# A nanobody against an AraC-type domain protein

The starting design is a nanobody that lays its CDR3 along a strand of its target, an AraC-type arabinose-binding/dimerisation domain-containing protein from Sphingobacterium. All structures and binding outcomes here are computed, not measured.

Target: MAIHTNQSTVYHKAIRSIYEHLQYGAEKPDIKVILETSATKEIRICMKNNQLMKTHKSPFPIVIHIVQGAIRLGIATEIYDMKSGDIIGLESNIPHDLTATEDTIIRLSISHSDTAKRVQEVVNTSE

Starting nanobody: EVQLVESGGGLVQPGGSLRLSCAASGFTDFSKLSIGWVRRAPGKGEELVARIYPGDGITSYADSVKGRFTISADISKNTAYLQMNSLRVEDTAVYYCAKRKVITSSGSDSKTYWGQGTLVTVSS

Predicted starting complex, target first:
């Protein structure tokens, strides 16, 4: 069994606030990894009204939690109108897109095997 | 009564173009809908190829049609359009206009509505 040498505060009971140092991008959503464990990465996504994350999919299951604001989550021929407090889980490889319908704070839970780089690339290529 | 009526299908050669129309009637506010084009070919499942929110003009496309197909809407005519360029034999399908179902945490507040479909055949 390999022992991980880790300088992160992942195991050390570090409190993070999803509200700390909020940043909204003028043109594109802003993302930041706020917490990481051996099982998941917790990513904050800040979207101004009308910002879009274009259609994409994750190779692993994800959880989308609307902390504040509202989005339209598109999956195939369905739209999920989600507001503050709403949460949805998607299994791996489910194509979806997101449009913010007000200034929105999202907590995105991804597998530790997934990467924040993938999420950043979706943002970078979204209008 | 709610109705979606497609038109513009037909026979076209590879590399050609067609423009599909989806006229909506009976909806309270067309600009608040989400409209998509879904195609179905024999032996293949349904594919949502393009979608638009007419009110804010936000669109998205399936990878299979990106760069070749353009979805648009004219709110004054309650009509959505699918411009199909650089058509390929594999684009052959029945194309359906659909108003997408909206779901909320308190339950769905609408249902999917489908047009009758319009056949697009790409063949030399």
């Amino acid at each position: 069994m390999a022992i991980h040498t880790n300088q992160s505060t992942v195991y050390h009971k570090a409190i993070r606030s999803i509200y700390e140092h909020l940043q909204y991008g003028a043109e594109k959503p802003d993302i930041k990894v706020i917490l990481e464990t051996s099982a998941t990465k917790e990513i904050r996504i800040c979207m101004k009204n009308n910002q879009l994350m274009k259609t994409h999919k994750s190779p692993f299951p994800i959880v989308i939690h609307i902390v504040q604001g509202a989005i339209r989550l598109g999956i195939a021929t369905e739209i999920y109108d989600m507001k503050s407090g709403d949460i949805i889980g998607l299994e791996s490889n489910i194509p979806h897109d997101l449009t913010a319908t007000e200034d929105t704070i999202i907590r995105l839970s991804i597998s530790h095997s997934d990467t924040a780089k993938r999420v950043q690339e979706v943002v970078n290529t979204s209008e | 009564e709610v109705q979606l009526v497609e038109s513009g299908g037909g026979l076209v050669q590879p590399g050609g173009s067609l423009r599909l129309s989806c006229a909506a009637s009976g909806f309270t506010d067309f600009s608040k809908l989400s409209i998509g084009w879904v195609r179905r070919a024999p032996g293949k499942g349904e594919e949502l190829v393009a979608r638009i929110y007419p009110g804010d003009g936000i669109t998205s496309y399936a990878d299979s049609v990106k760069g070749r197909f353009t979805i648009s809407a004219d709110i004054s005519k309650n009509t959505a359009y699918l411009q199909m360029n650089s058509l390929r034999v594999e684009d052959t399908a029945v194309y359906y206009c659909a108003k997408r179902k909206v779901i909320t945490s308190s339950g769905s507040d609408s249902k999917t509505y489908w047009g009758q479909g319009t056949l697009v055949t790409v063949s030399s």

Numbering runs sequentially along each chain, without an antibody scheme. In CDR3, Lys101 and Ile103 form backbone hydrogen bonds along target Thr77, Ile79 and Asp81. In CDR2, Arg51 and Asp56 form salt bridges with target Asp97 and Arg72 respectively, and Tyr53 rests against target Arg72 and Ile79.

Each candidate is made from, and compared with, the incumbent: the best design so far.

## Around target Ile79

Q: What does V102R in CDR3 do?

A: Predicted affinity is about the same, so the incumbent stays. Val102 lies against target Ile79 and Asp81. Arginine forms a salt bridge with Asp81 but loses the Ile79 contact and nears the positive target Arg72, effects that may cancel.

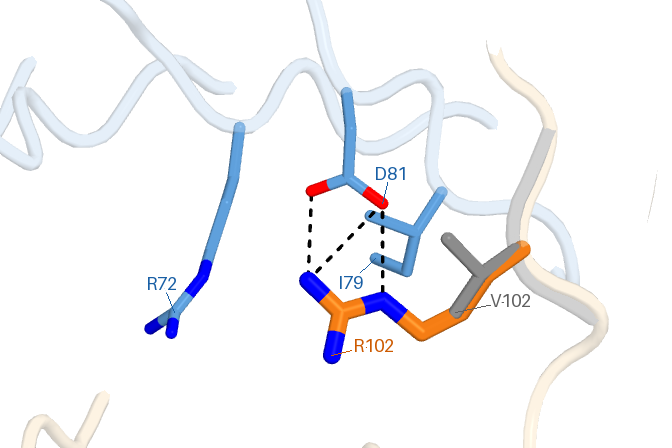
V102R beside target Arg72, Ile79 and Asp81, with the old side chain gray, the new one orange and target residues blue. Throughout, dashed lines are the polar contacts of just the one model drawn; some don't hold up in repeat predictions, and the text doesn't count them.

Q: How does S34E in CDR1 fare with K101S and T104L in CDR3?

A: The candidate is predicted to bind far worse. In the incumbent, Ser34 contacts target Ile79, Lys101 lies against target Glu78, and Thr104 grazes target Asp81. The candidate cannot be placed reliably, but adding an acid and removing a base may suit this acidic strand poorly.

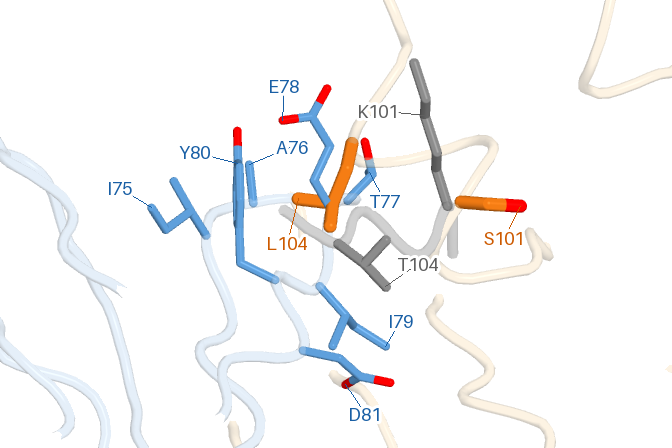
T104L and K101S, overlaid on the incumbent's pose, along target Ile75 to Asp81.

Q: What about S34A alone?

A: Predicted binding is essentially unchanged, and Ser34 stays. Alanine only brushes target Ile79, which suggests that serine's hydroxyl and closer contact add little.

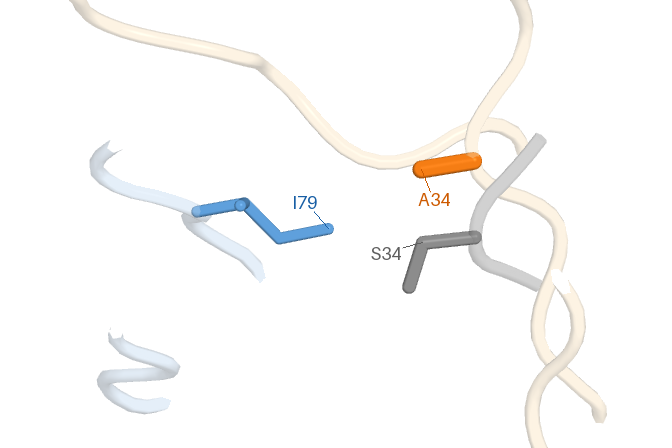
S34A beside target Ile79.

Q: What happens when Y53V in CDR2 joins R100P and V102R in CDR3?

A: Predicted affinity increases, making this the incumbent. Val53 keeps tyrosine's contact with target Arg72 but not Ile79. Pro100 touches target Thr77 and Ile79 as arginine did, and Arg102 bridges to target Asp81 while retaining Ile79. Binder Arg51 gains a hydrogen bond to the backbone of target Ala76, and Lys101 loses its bond to target Thr77. Proline may stiffen CDR3 helpfully, though its effect is not isolated.

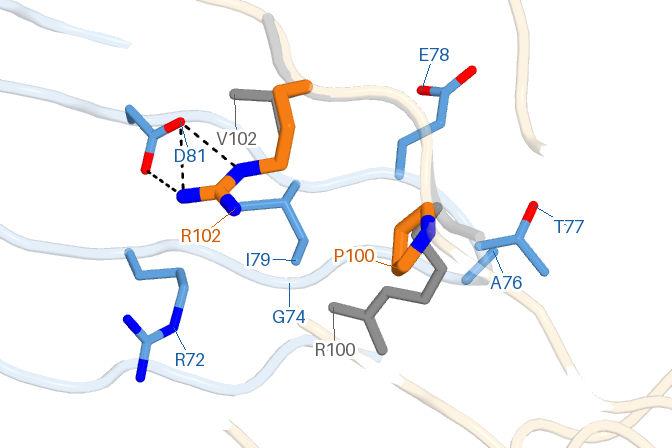
R100P and V102R with target residues including Arg72, Thr77, Ile79 and Asp81.

Q: What does the reversal V53Y do?

A: It is predicted to strengthen binding and is carried forward. Tyrosine reaches target Ile79 as well as Arg72, so its broad ring probably covers surface that valine leaves open.

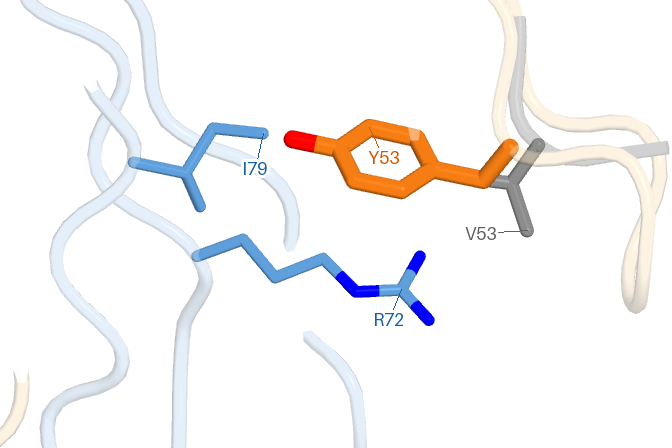
V53Y beside target Arg72 and Ile79.

Q: How do S34W and Y53V fare together?

A: The pair is predicted to weaken binding and is dropped. Where Ser34 only grazes target Ile79, Trp34 lies against both Ile79 and Arg72, while Val53 loses Ile79. A ring supplied by CDR1 apparently does not replace the one in CDR2.

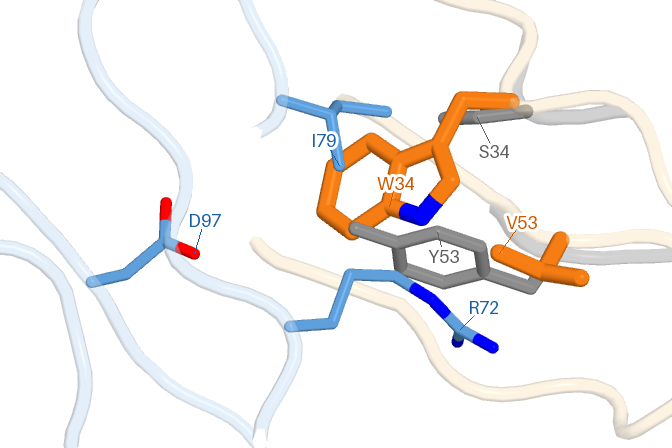
S34W and Y53V near target Arg72, Ile79 and Asp97.

## CDR3 along the target strand

Q: What follows from S34R, Y53S and I103P?

A: Predicted affinity decreases sharply, and no dependable arrangement emerges. The incumbent's Ile103 hydrogen-bonds through its backbone to target Ile79 and Asp81. Proline lacks an amide hydrogen and could break that pairing, although losing the Tyr53 ring or placing Arg34 near target Ile79 may also matter.

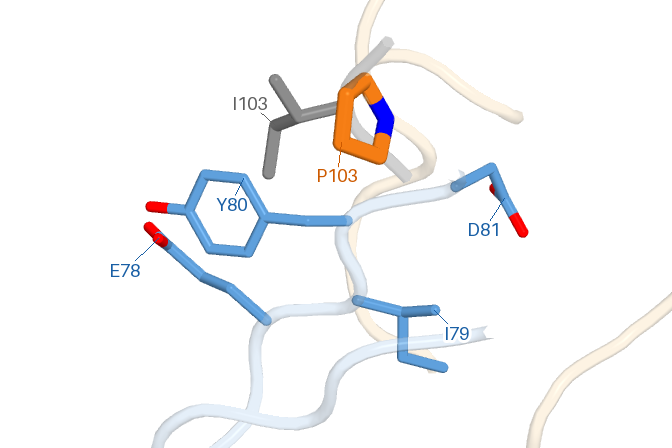
I103P, overlaid on the incumbent's pose, beside target Glu78, Ile79, Tyr80 and Asp81.

Q: What about S34A with I103N?

A: This candidate is predicted to bind better and becomes the incumbent. Ala34, like serine, just brushes target Ile79. Asn103 keeps isoleucine's backbone pairing and contact with target Tyr80, and adds hydrogen bonds to target Glu78 and the Ile79 backbone. Since S34A alone makes little difference in the starting design, these bonds are the likelier source of the gain.

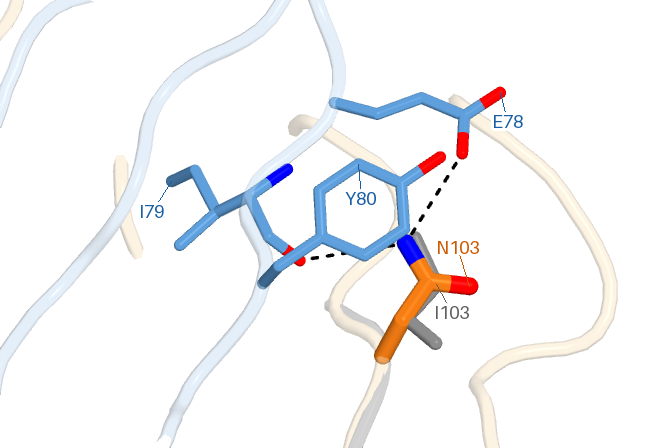
I103N beside target Glu78, Ile79 and Tyr80.

Q: What does T104S do next door?

A: Predicted affinity holds about level, and Thr104 stays. Both residues merely skim target Asp81, so threonine's methyl group seems to matter little.

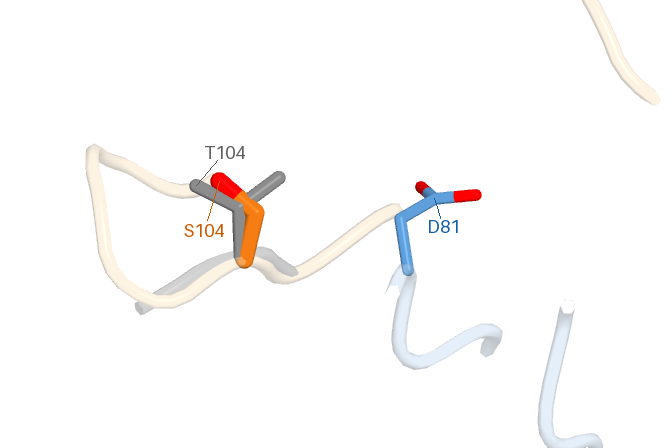
T104S beside target Asp81.

Q: How does R102L fare?

A: It is predicted to weaken binding, so Arg102 remains. Leucine touches target Ile79 and Asp81 but cannot form the salt bridge, and binder Tyr53 loses contact with Ile79. The charge pair plausibly helps here, but valine and arginine tie in the starting design, so its value may depend on the surrounding residues.

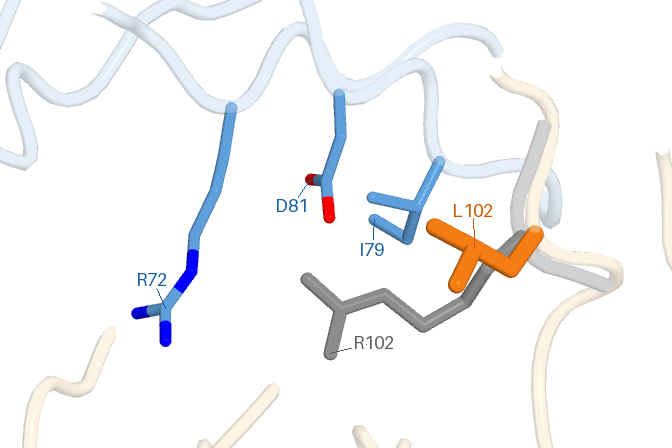
R102L among target Arg72, Ile79 and Asp81.

## CDR2 and target Arg72

Q: What happens with Y53E and I58T in CDR2, plus N103M?

A: The candidate is predicted to bind far worse, even though Glu53 forms a salt bridge and Thr58 a hydrogen bond with target Arg72. Gone are Tyr53's contact with target Ile79 and Ile58's with target Asn50 and Thr99. Met103 keeps the backbone pairing without asparagine's extra bonds, and Lys101 leaves target Glu78. The new polar contacts apparently cannot offset these losses.

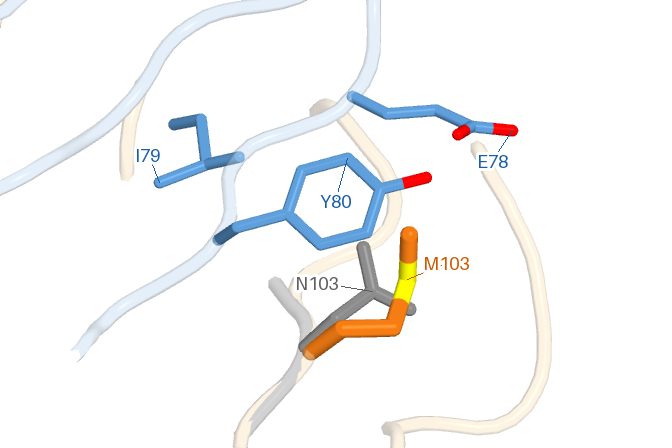
N103M beside target Glu78, Ile79 and Tyr80.

Q: What about R51K, Y53P and I58T, all in CDR2?

A: Predicted affinity decreases greatly. Lys51 preserves the salt bridge with target Asp97, but Pro53 touches target Arg72 without reaching Ile79, and Thr58 makes no lasting contact. Lost packing is a plausible cause, though the mutations cannot be separated.

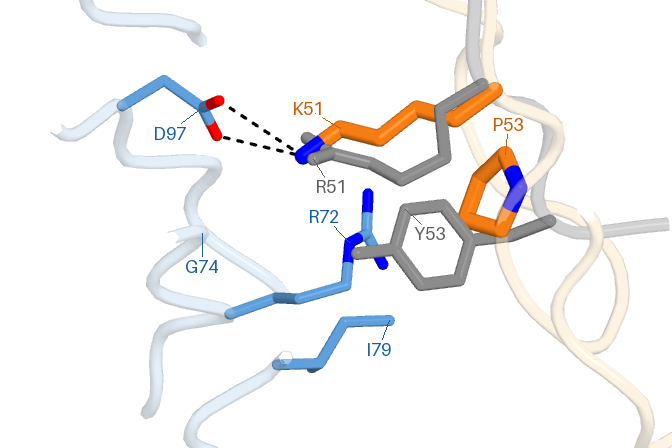
R51K and Y53P near target Arg72, Gly74, Ile79 and Asp97.

## Polar contacts and the interface rim

Q: How do Y53R, R102Y and S105G fare?

A: They are predicted to weaken binding severely, leaving no trustworthy placement. They remove the side chains behind Arg102's salt bridge with target Asp81 and Ser105's hydrogen bonds to target Lys83 and Asp86. Arg53 might also repel target Arg72.

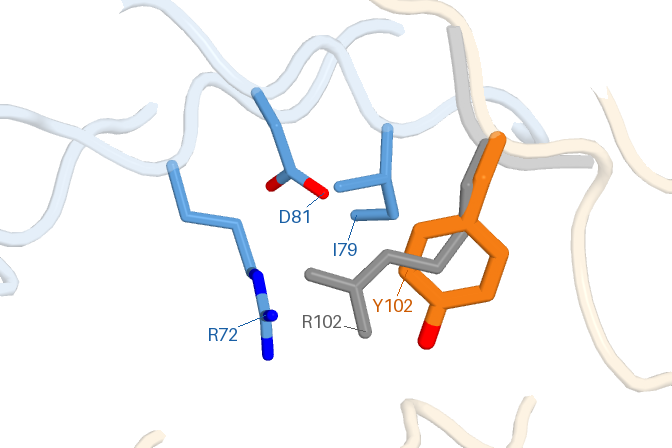
R102Y with target Arg72, Ile79 and Asp81.

Q: What do R102E, T104G and S105Y do to CDR3?

A: The candidate is predicted to bind much worse, and its position is uncertain. Judging from the incumbent, Glu102 would face the like-charged target Asp81, Gly104 could loosen the loop, and Tyr105 may be too large for serine's place by target Lys83 and Asp86.

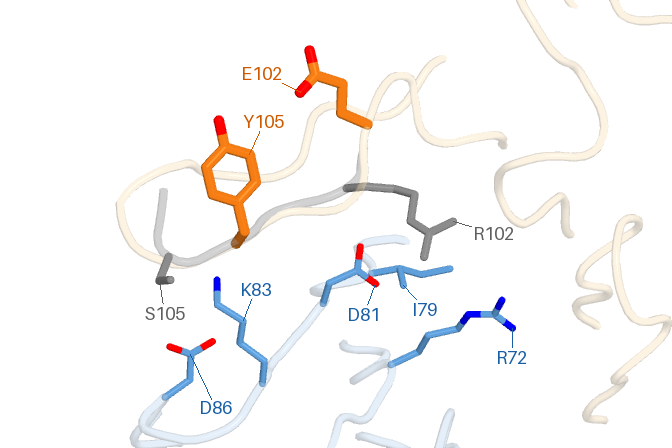
S105Y and R102E with target Arg72, Ile79, Asp81, Lys83 and Asp86.

Q: What follows from D56N and I58R in CDR2 with K101D in CDR3?

A: Predicted affinity decreases steeply, with no reliable complex to inspect. Asn56 lacks the charge that pairs with target Arg72, Arg58 brings a positive charge near it, and Asp101 would sit by the acidic target Glu78. Any of these could contribute.

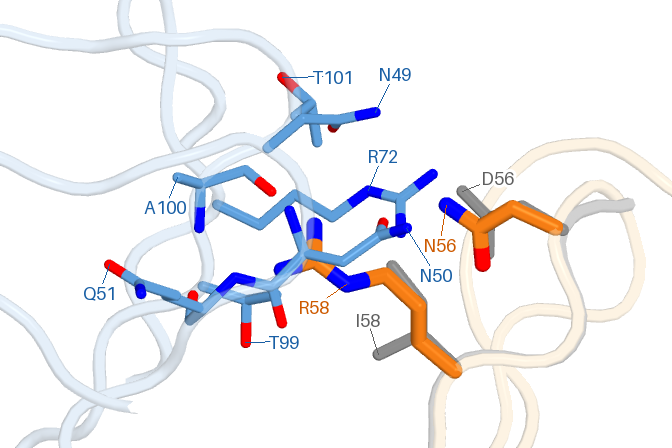
I58R and D56N, overlaid on the incumbent's pose, near target Asn50, Arg72 and Thr99.

Q: What about I58M, P100T and T104Q?

A: The combination is predicted to bind worse. Met58 keeps target Asn50 but trades target Thr99 for Thr101. Thr100 meets target Glu78 instead of Ile79, and Gln104 settles against target Asp81. Binder Arg51 gains contact with Ile79 while Arg102 loses it, and framework Trp114 leaves target Thr77. These mixed shifts reveal no single cause.

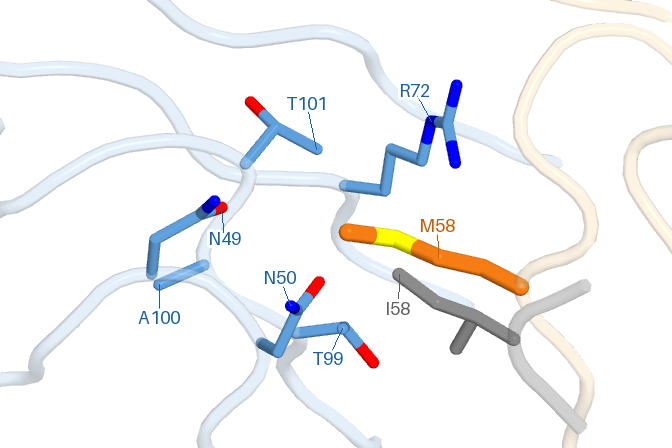
I58M near target residues including Asn50, Thr99 and Thr101.

Q: How do K101N, R102N and S105Q fare?

A: They are predicted to weaken binding greatly. Asn101 gains hydrogen bonds to target Thr77 and Glu78, and binder Leu48 and Thr104 gain packing. However, Asn102 reduces the salt bridge with target Asp81 to a hydrogen bond, Gln105 loses target Lys83 and Asp86, and Asn103 loses its backbone bond to Asp81. Loosening this end of the pairing probably outweighs the gains.

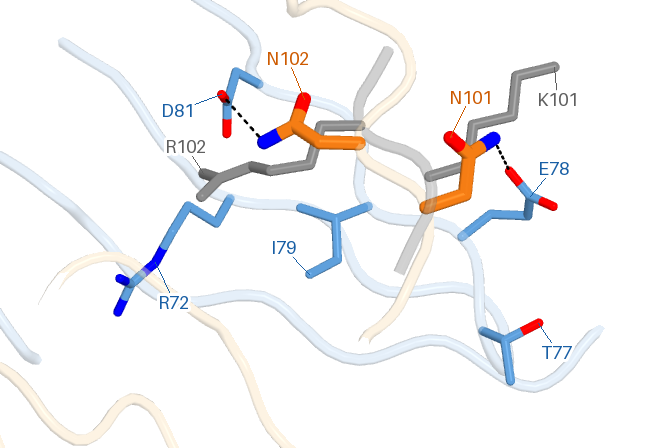
K101N and R102N with target Arg72, Thr77, Glu78, Ile79 and Asp81.

## What the target wants

The best design of the series carries S34A, R100P, V102R and I103N, and is predicted to bind far better than the start, with a confidently modelled interface.

Final nanobody: EVQLVESGGGLVQPGGSLRLSCAASGFTDFSKLAIGWVRRAPGKGEELVARIYPGDGITSYADSVKGRFTISADISKNTAYLQMNSLRVEDTAVYYCAKPKRNTSSGSDSKTYWGQGTLVTVSS

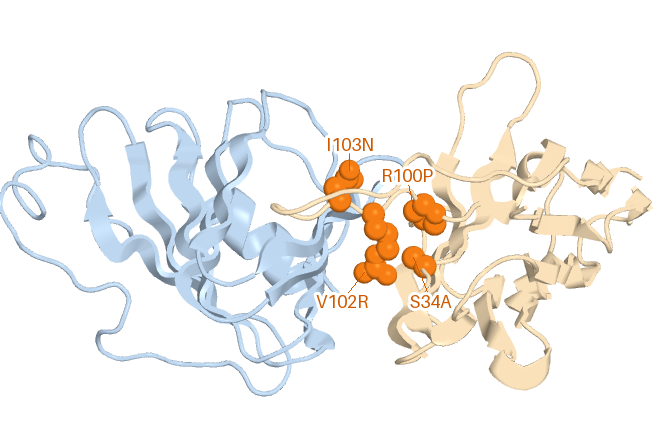
The final complex, with the target pale blue, the binder pale orange and side chains that differ from the start as orange spheres.

The predictions favor a CDR3 whose backbone at positions 101 and 103 pairs with target Ile79 and Asp81. Asn103 adds side-chain hydrogen bonds, Lys101 lies against target Glu78, and the small, polar Ser105 reaches target Lys83 and Asp86. Pro100 and Arg102 are favored together, both touching target Ile79, with arginine also bridging to Asp81.

In CDR2, the clearest preference is for the aromatic Tyr53 across target Arg72 and Ile79. The best design also keeps the hydrophobic Ile58 and salt bridges from Arg51, Asp56 and framework Asp63 to target Asp97, Arg72 and Lys54 respectively, though none is tested alone. Binder position 34 accepts serine or alanine, and 104 threonine or serine.

The predictions disfavor valine at 53 and leucine at 102. With less certainty, because the evidence comes from combined mutations, they also argue against proline at 103, acids at 101 or 102, bulky or charged residues at 34, and replacing Ile58 or Ser105.